Q: The site features a lone aromatic residue, a helical phenylalanine, on a DNA-binding helix-turn-helix protein from Pachyviridae. The binder is a nanobody, numbered sequentially along its chain.

Target: MAQTYIDHTETEQEIIMQFADYVSERMQNLGITQGFISRETGISQGDISKIIRGLKRPSIVTASRILKAINSEINFNAKR

Starting nanobody: EVQLVESGGGLVQAGGSLRLSCVASGIDFRTALLAWYRQPPGNERDWVATIGYRATIYADSVKGRFTVSRDNAKNTLYLQMNSLEPEDTATYYCWDDSHKIWGQGTLVTVSS

How should I read the steps?

A: Every structure and outcome here is computed, and none comes from an assay. Each step mutates the parent sequence, the best nanobody so far, and is compared with it.

Q: Take L33E/T56Y. In CDR1, L33 rests against target L30, I70 and N71, while T56 in CDR2 grazes target F36 and R39. Is binding tightened or loosened?

A: Greatly loosened, by the prediction, with no reliable pose. Putting a charge against hydrophobic side chains may be costly, though T56Y could contribute.

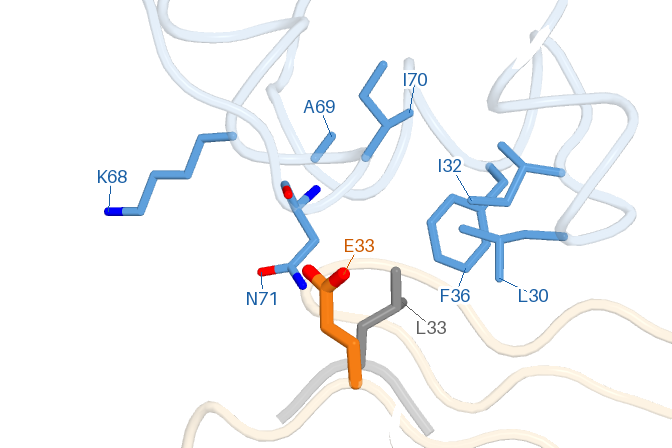
L33E overlaid on the parent pose near target L30, I70 and N71, with the old side chain gray, the new orange and target residues blue. Here and below, any dashes link polar atoms that lie close in one sampled model; the discussion ignores those that don't recur across predictions.

Q: L33I/G52S changes that leucine and G52, which brushes target F36 and E40. Would dropping it mean missing a better binder?

A: No, predicted binding falls sharply, and the placement is uncertain. Isoleucine stays hydrophobic, so its shape or serine's added bulk may be the trouble.

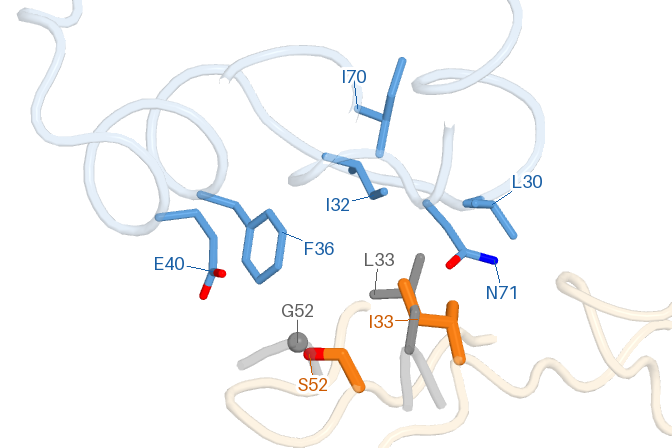
L33I/G52S near target L30, F36, E40 and I70.

Q: A55 lies against target F36, R39 and E40, its backbone hydrogen-bonding to E40. K100 in CDR3 sits near the like-charged target R26. Does A55F/K100Y outperform the parent sequence?

A: No, it is predicted to underperform, without a dependable pose. Phenylalanine may be too large for alanine's place.

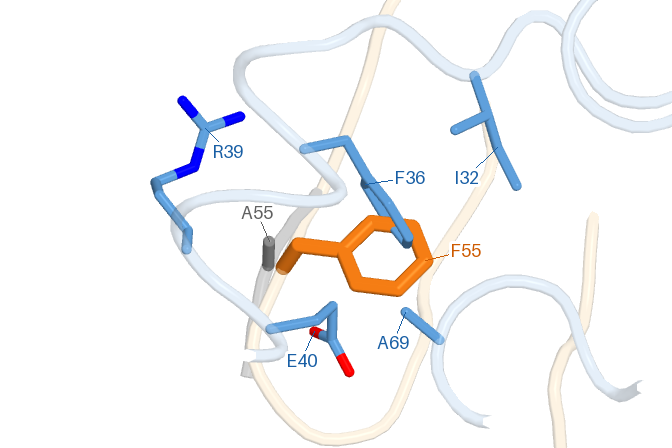
A55F overlaid on the parent pose beside target F36, R39 and E40.

Q: T50 hydrogen-bonds to the backbone of target L30. Is T50A/G52S, which also replaces the glycine by target F36, predicted to be the better binder?

A: No, far worse, and no clear pose emerges. Alanine lacks the bonding hydroxyl, but G52S may also hurt.

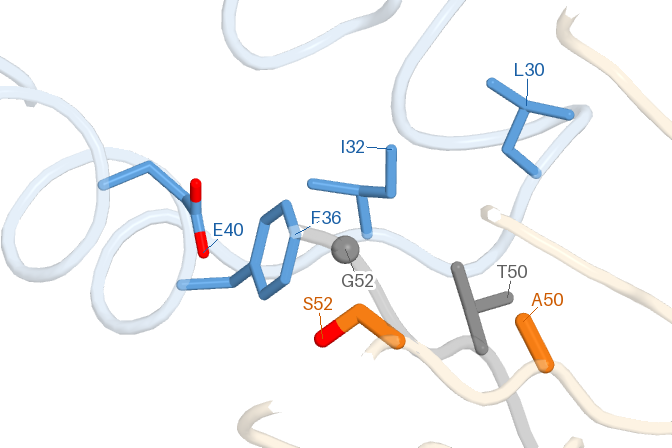
T50A/G52S with target L30, F36 and E40.

Q: T56 skims target F36 and R39, and I57 leans on target T33 and F36. Does T56S/I57F strengthen binding?

A: No, modelled binding weakens. The pose is unresolved, so a poor fit for the ring is only a guess.

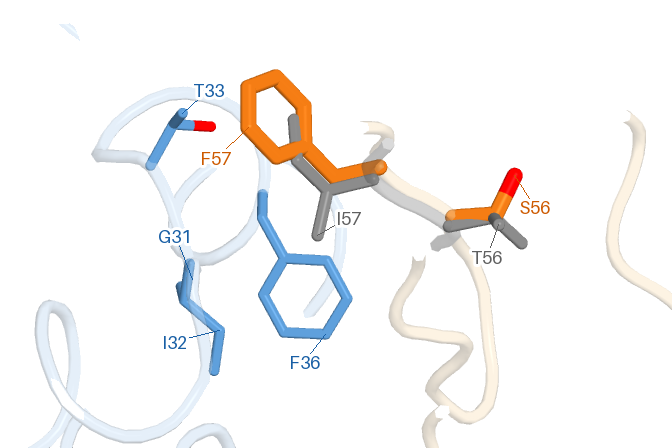
T56S/I57F near target T33 and F36.

Q: W95 just reaches target L30. D97 forms a salt bridge with target R26, touches L30 and hydrogen-bonds to N71. With W95E/D97T, is binding tighter or looser?

A: Much looser, as computed, with no trustworthy pose. Threonine cannot keep the salt bridge, and losing the tryptophan may add to the damage.

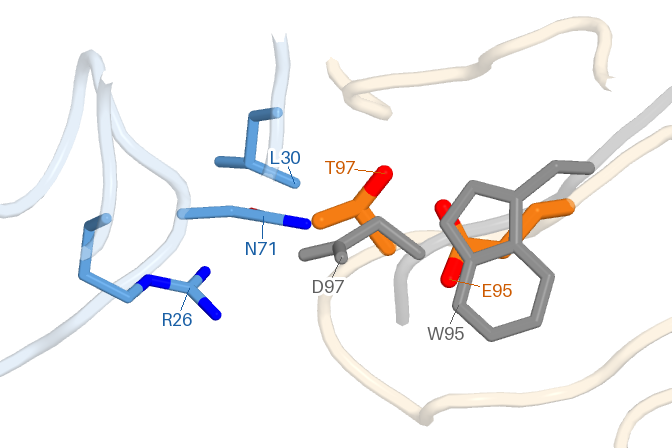
W95E/D97T beside target R26, L30 and N71.

Q: Y53 and R54 both hydrogen-bond through their backbones to target E40. R54 also presses against it and bonds to its backbone. Would skipping Y53R/R54I mean missing a better binder?

A: Yes, it is predicted to bind better and becomes the parent sequence. Both positions keep their backbone bonds, and R53 takes over the bond to the backbone of target E40. Arginine may be better placed here, though neither mutation is tried alone.

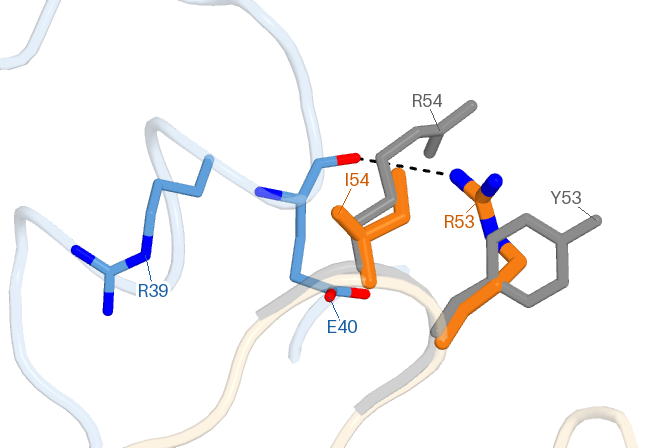
Y53R/R54I with target R39 and E40.

Q: Neither A32 nor H99 touches the target consistently. Does A32S/H99R outperform the new parent sequence?

A: No, they are predicted to perform alike, so the parent stays. The replacements make no lasting contact either, which probably explains it.

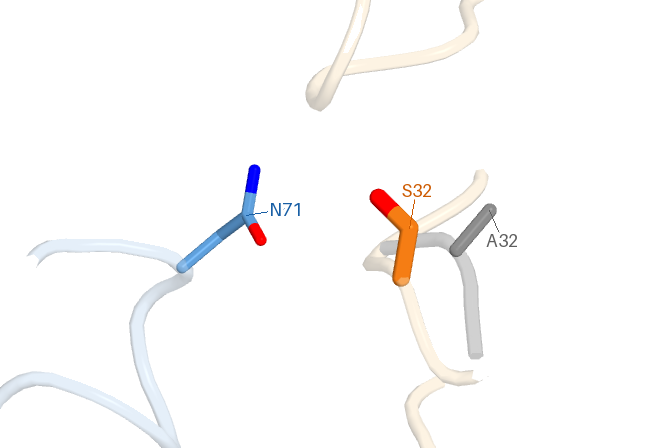
A32S near target N71.

Q: The backbone of I54 bonds to target E40, and D97 pairs with target R26. Is I54H/D97Q expected to bind better?

A: No, far worse, with no settled pose. Histidine could retain a backbone bond, so suspicion falls on the lost negative charge.

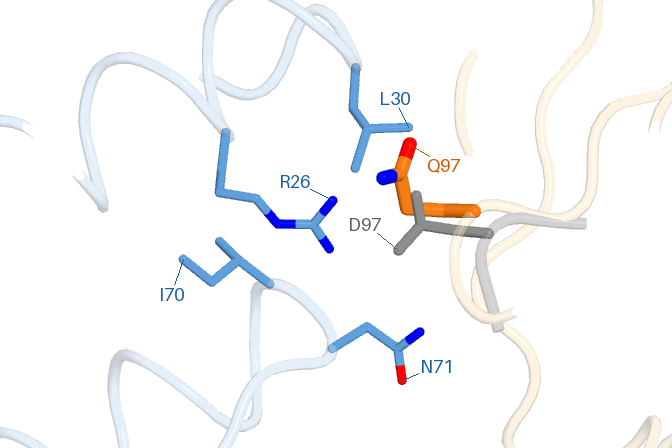
D97Q overlaid on the parent pose near target R26, L30 and N71.

Q: I57R/D97N changes the residue against target T33 and F36, plus the partner of target R26. Does it strengthen binding?

A: No, predicted binding is much weaker and the placement unclear. Asparagine has aspartate's shape without its charge, again suggesting the salt bridge matters, although I57R may share the blame.

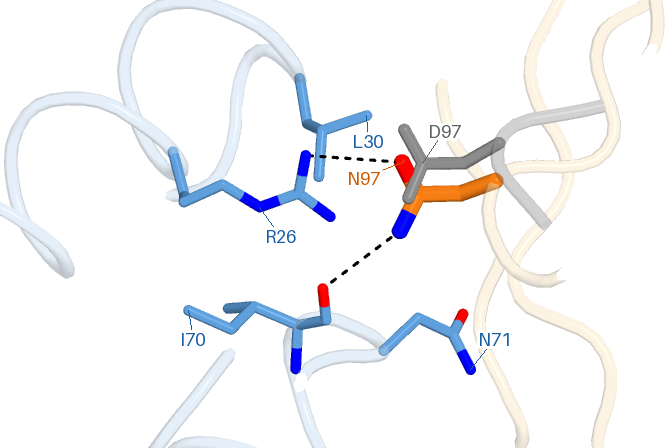
D97N beside target R26, L30 and N71.

Q: L33 now contacts target L30, F36, I70 and N71, and S98 hydrogen-bonds to that N71. Does L33F/S98Y tighten or loosen binding?

A: It loosens it, in the model. F33 keeps those contacts except target F36, which binder T50 also stops touching. Y98 only grazes target N71, losing the hydrogen bond. The rings may fit less neatly than the smaller side chains.

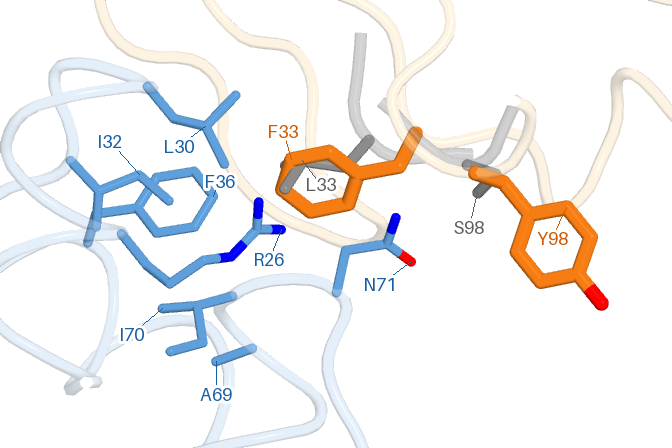
L33F/S98Y among target L30, F36, I70 and N71.

Q: I54R/I57R alters the residue bonded to target E40 and the one against target T33 and F36. Would leaving it out cost me a better binder?

A: No, computed binding declines, and no firm pose appears. Added positive charge near target R39 might be unwelcome, but there are no contacts to confirm that.

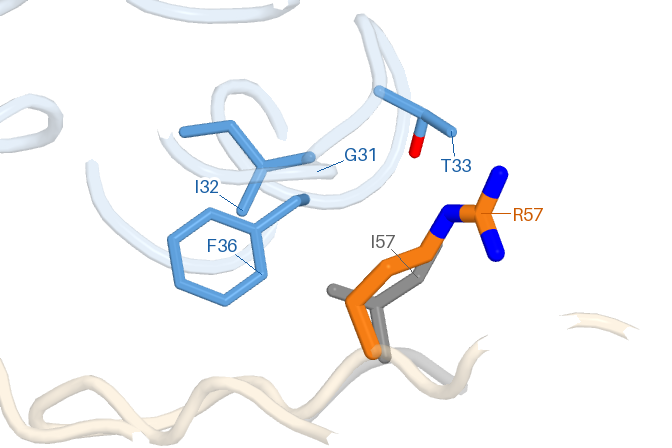
I57R near target G31, T33 and F36.

Q: G52 lightly touches target F36 and E40, and A55 nestles against both and R39. Does G52S/A55K outperform the parent sequence?

A: No, it is predicted to do far worse, with its placement in doubt. Both mutations enlarge small residues, perhaps holding CDR2 off the helix.

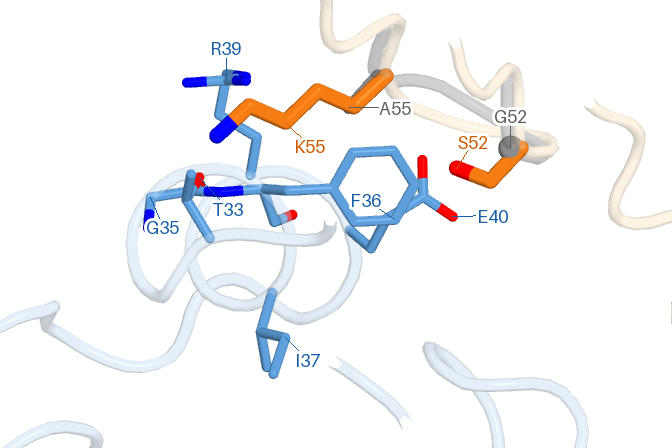
G52S/A55K overlaid on the parent pose by target F36, R39 and E40.

Q: I57 still rests on target T33 and F36, and K100 remains near target R26. Is I57S/K100R predicted to be the better binder?

A: Yes, far better, and it becomes the parent sequence. S57 trades packing for a hydrogen bond to the backbone of target G31, and binder I54 gains contact with target R39. R100, though still positive, no longer stays near target R26. The new bond and reduced repulsion may both help.

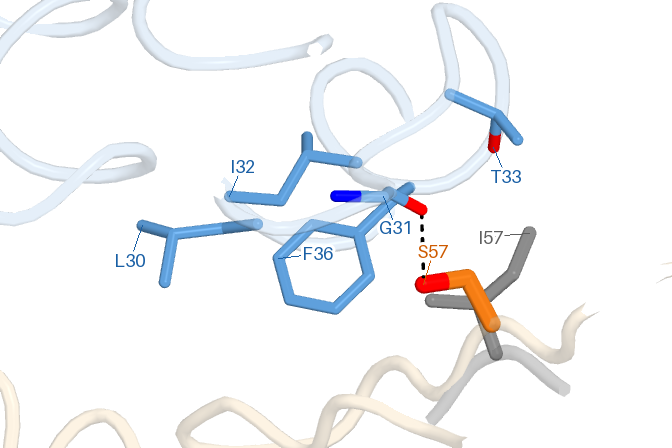
I57S with target G31, T33 and F36.

Q: T50 bonds to the backbone of target L30 and touches F36, while D97 engages target R26, L30 and N71. Does T50V/D97S strengthen binding?

A: No, it is expected to be far weaker, and it lacks a credible pose. Removing one position's hydroxyl and the other's charge probably costs both polar anchors.

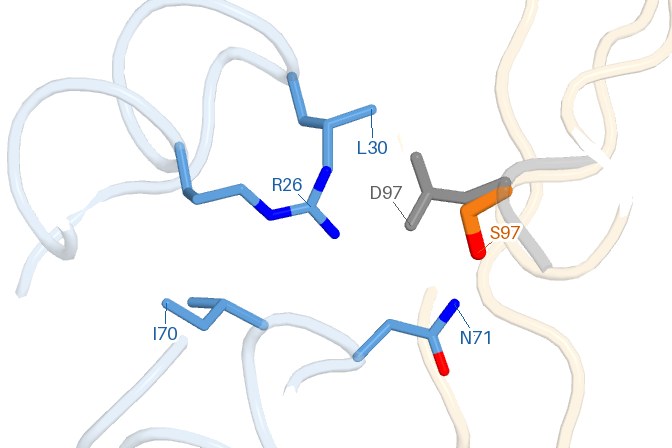
D97S overlaid on the parent pose beside target R26, L30 and N71.

Q: T50N/R53S replaces that threonine and the arginine bonded to target E40. Is binding tightened or loosened?

A: Loosened considerably, by the prediction, with the pose undetermined. Asparagine may not match threonine's bonding geometry, and serine lacks arginine's reach.

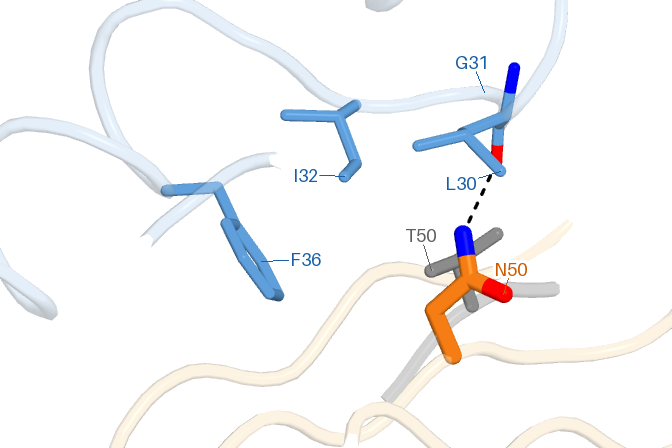
T50N near target L30, G31 and F36.

Q: Binder R30 and A32 make no persistent target contact. Would dropping R30S/A32S mean missing a better binder?

A: Yes, predicted binding improves, so it becomes the parent sequence. S32 just brushes target N71, and S30 makes no regular contact, which hardly explains the gain. A32S brought no improvement alongside H99R, hinting at R30S without isolating it.

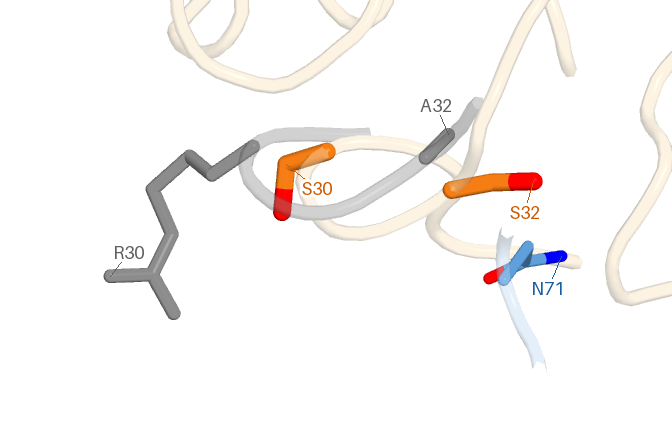
R30S/A32S with target N71.

Q: L33 sits against target L30, I70 and N71. A55 touches target F36 and E40, bonding to the latter. Does L33F/A55Y outperform the parent sequence?

A: No, it underperforms badly in the prediction, and the pose shifts. F33 retains only target N71, while Y55 meets target I32 and F36 and bonds to the backbone of G31. Binder T50 moves its packing from target F36 to L30, and binder R53 loses its bonds to target E40. The added bulk probably displaces CDR2.

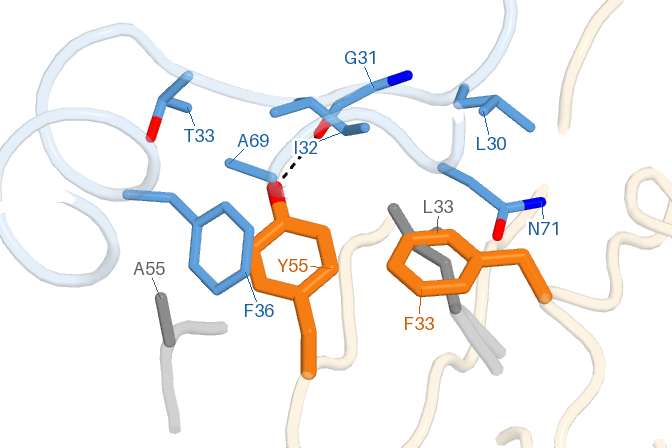
L33F/A55Y near target G31, I32, F36 and N71.

Q: T56 grazes target F36, and D97 holds target R26 and N71. Does T56S/D97E strengthen binding?

A: No, modelled binding gets weaker. S56 skims target F36 and R39, and binder L33 gains target I32. E97 keeps the salt bridge and lies against target R26, L30 and N71, but loses the hydrogen bond to N71. Length may matter as well as charge, though T56S could contribute.

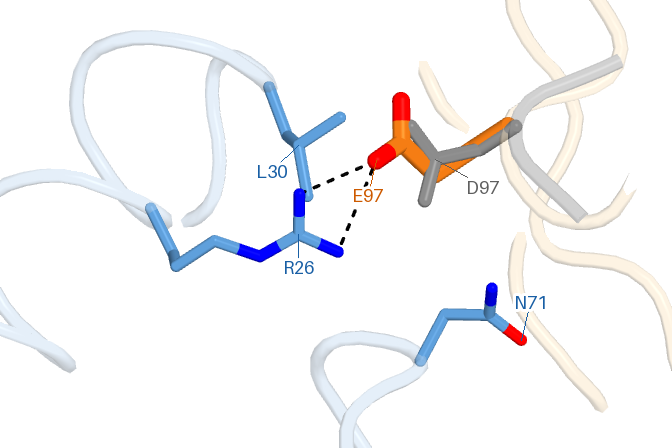
D97E beside target R26, L30 and N71.

Q: Which design comes out best overall?

A: The one carrying R30S/A32S/Y53R/R54I/I57S/K100R. It is predicted to bind far better than the start, with a confidently modelled interface.

Its sequence: EVQLVESGGGLVQAGGSLRLSCVASGIDFSTSLLAWYRQPPGNERDWVATIGRIATSYADSVKGRFTVSRDNAKNTLYLQMNSLEPEDTATYYCWDDSHRIWGQGTLVTVSS

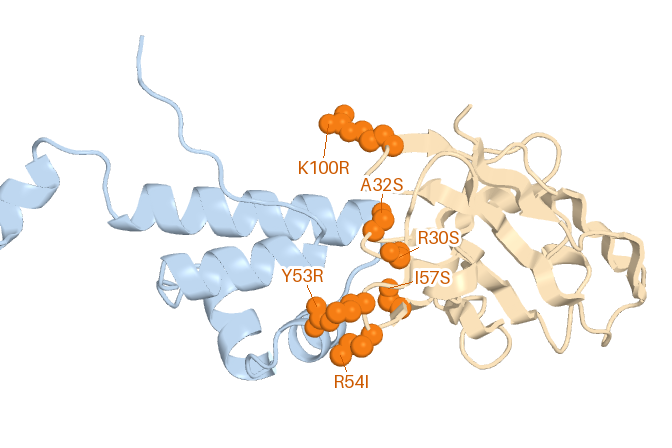
The whole final complex, with the target pale blue, the binder pale orange and side chains that differ from the start as orange spheres.

Q: What does this target want from a binder?

A: The predictions favor hydrogen bonds to its backbone: binder Y37 to target N29, binder W47 and T50 to target L30, and binder S57 to target G31. The framework residues Y37 and W47 are never varied. Leucine at binder position 33 suits target L30 and I70. Aspartate at 97 reaches both target R26 and N71, with serine at 98 also bonding to N71. Beside target F36 and E40, the favored CDR2 has arginine at 53 and small residues at 52 and 55.

The predictions discourage bulk at 52 or 55, a ring or arginine at 57, and replacing L33, T50 or D97, even conservatively. Because the mutations all come in pairs, each of these preferences remains an inference.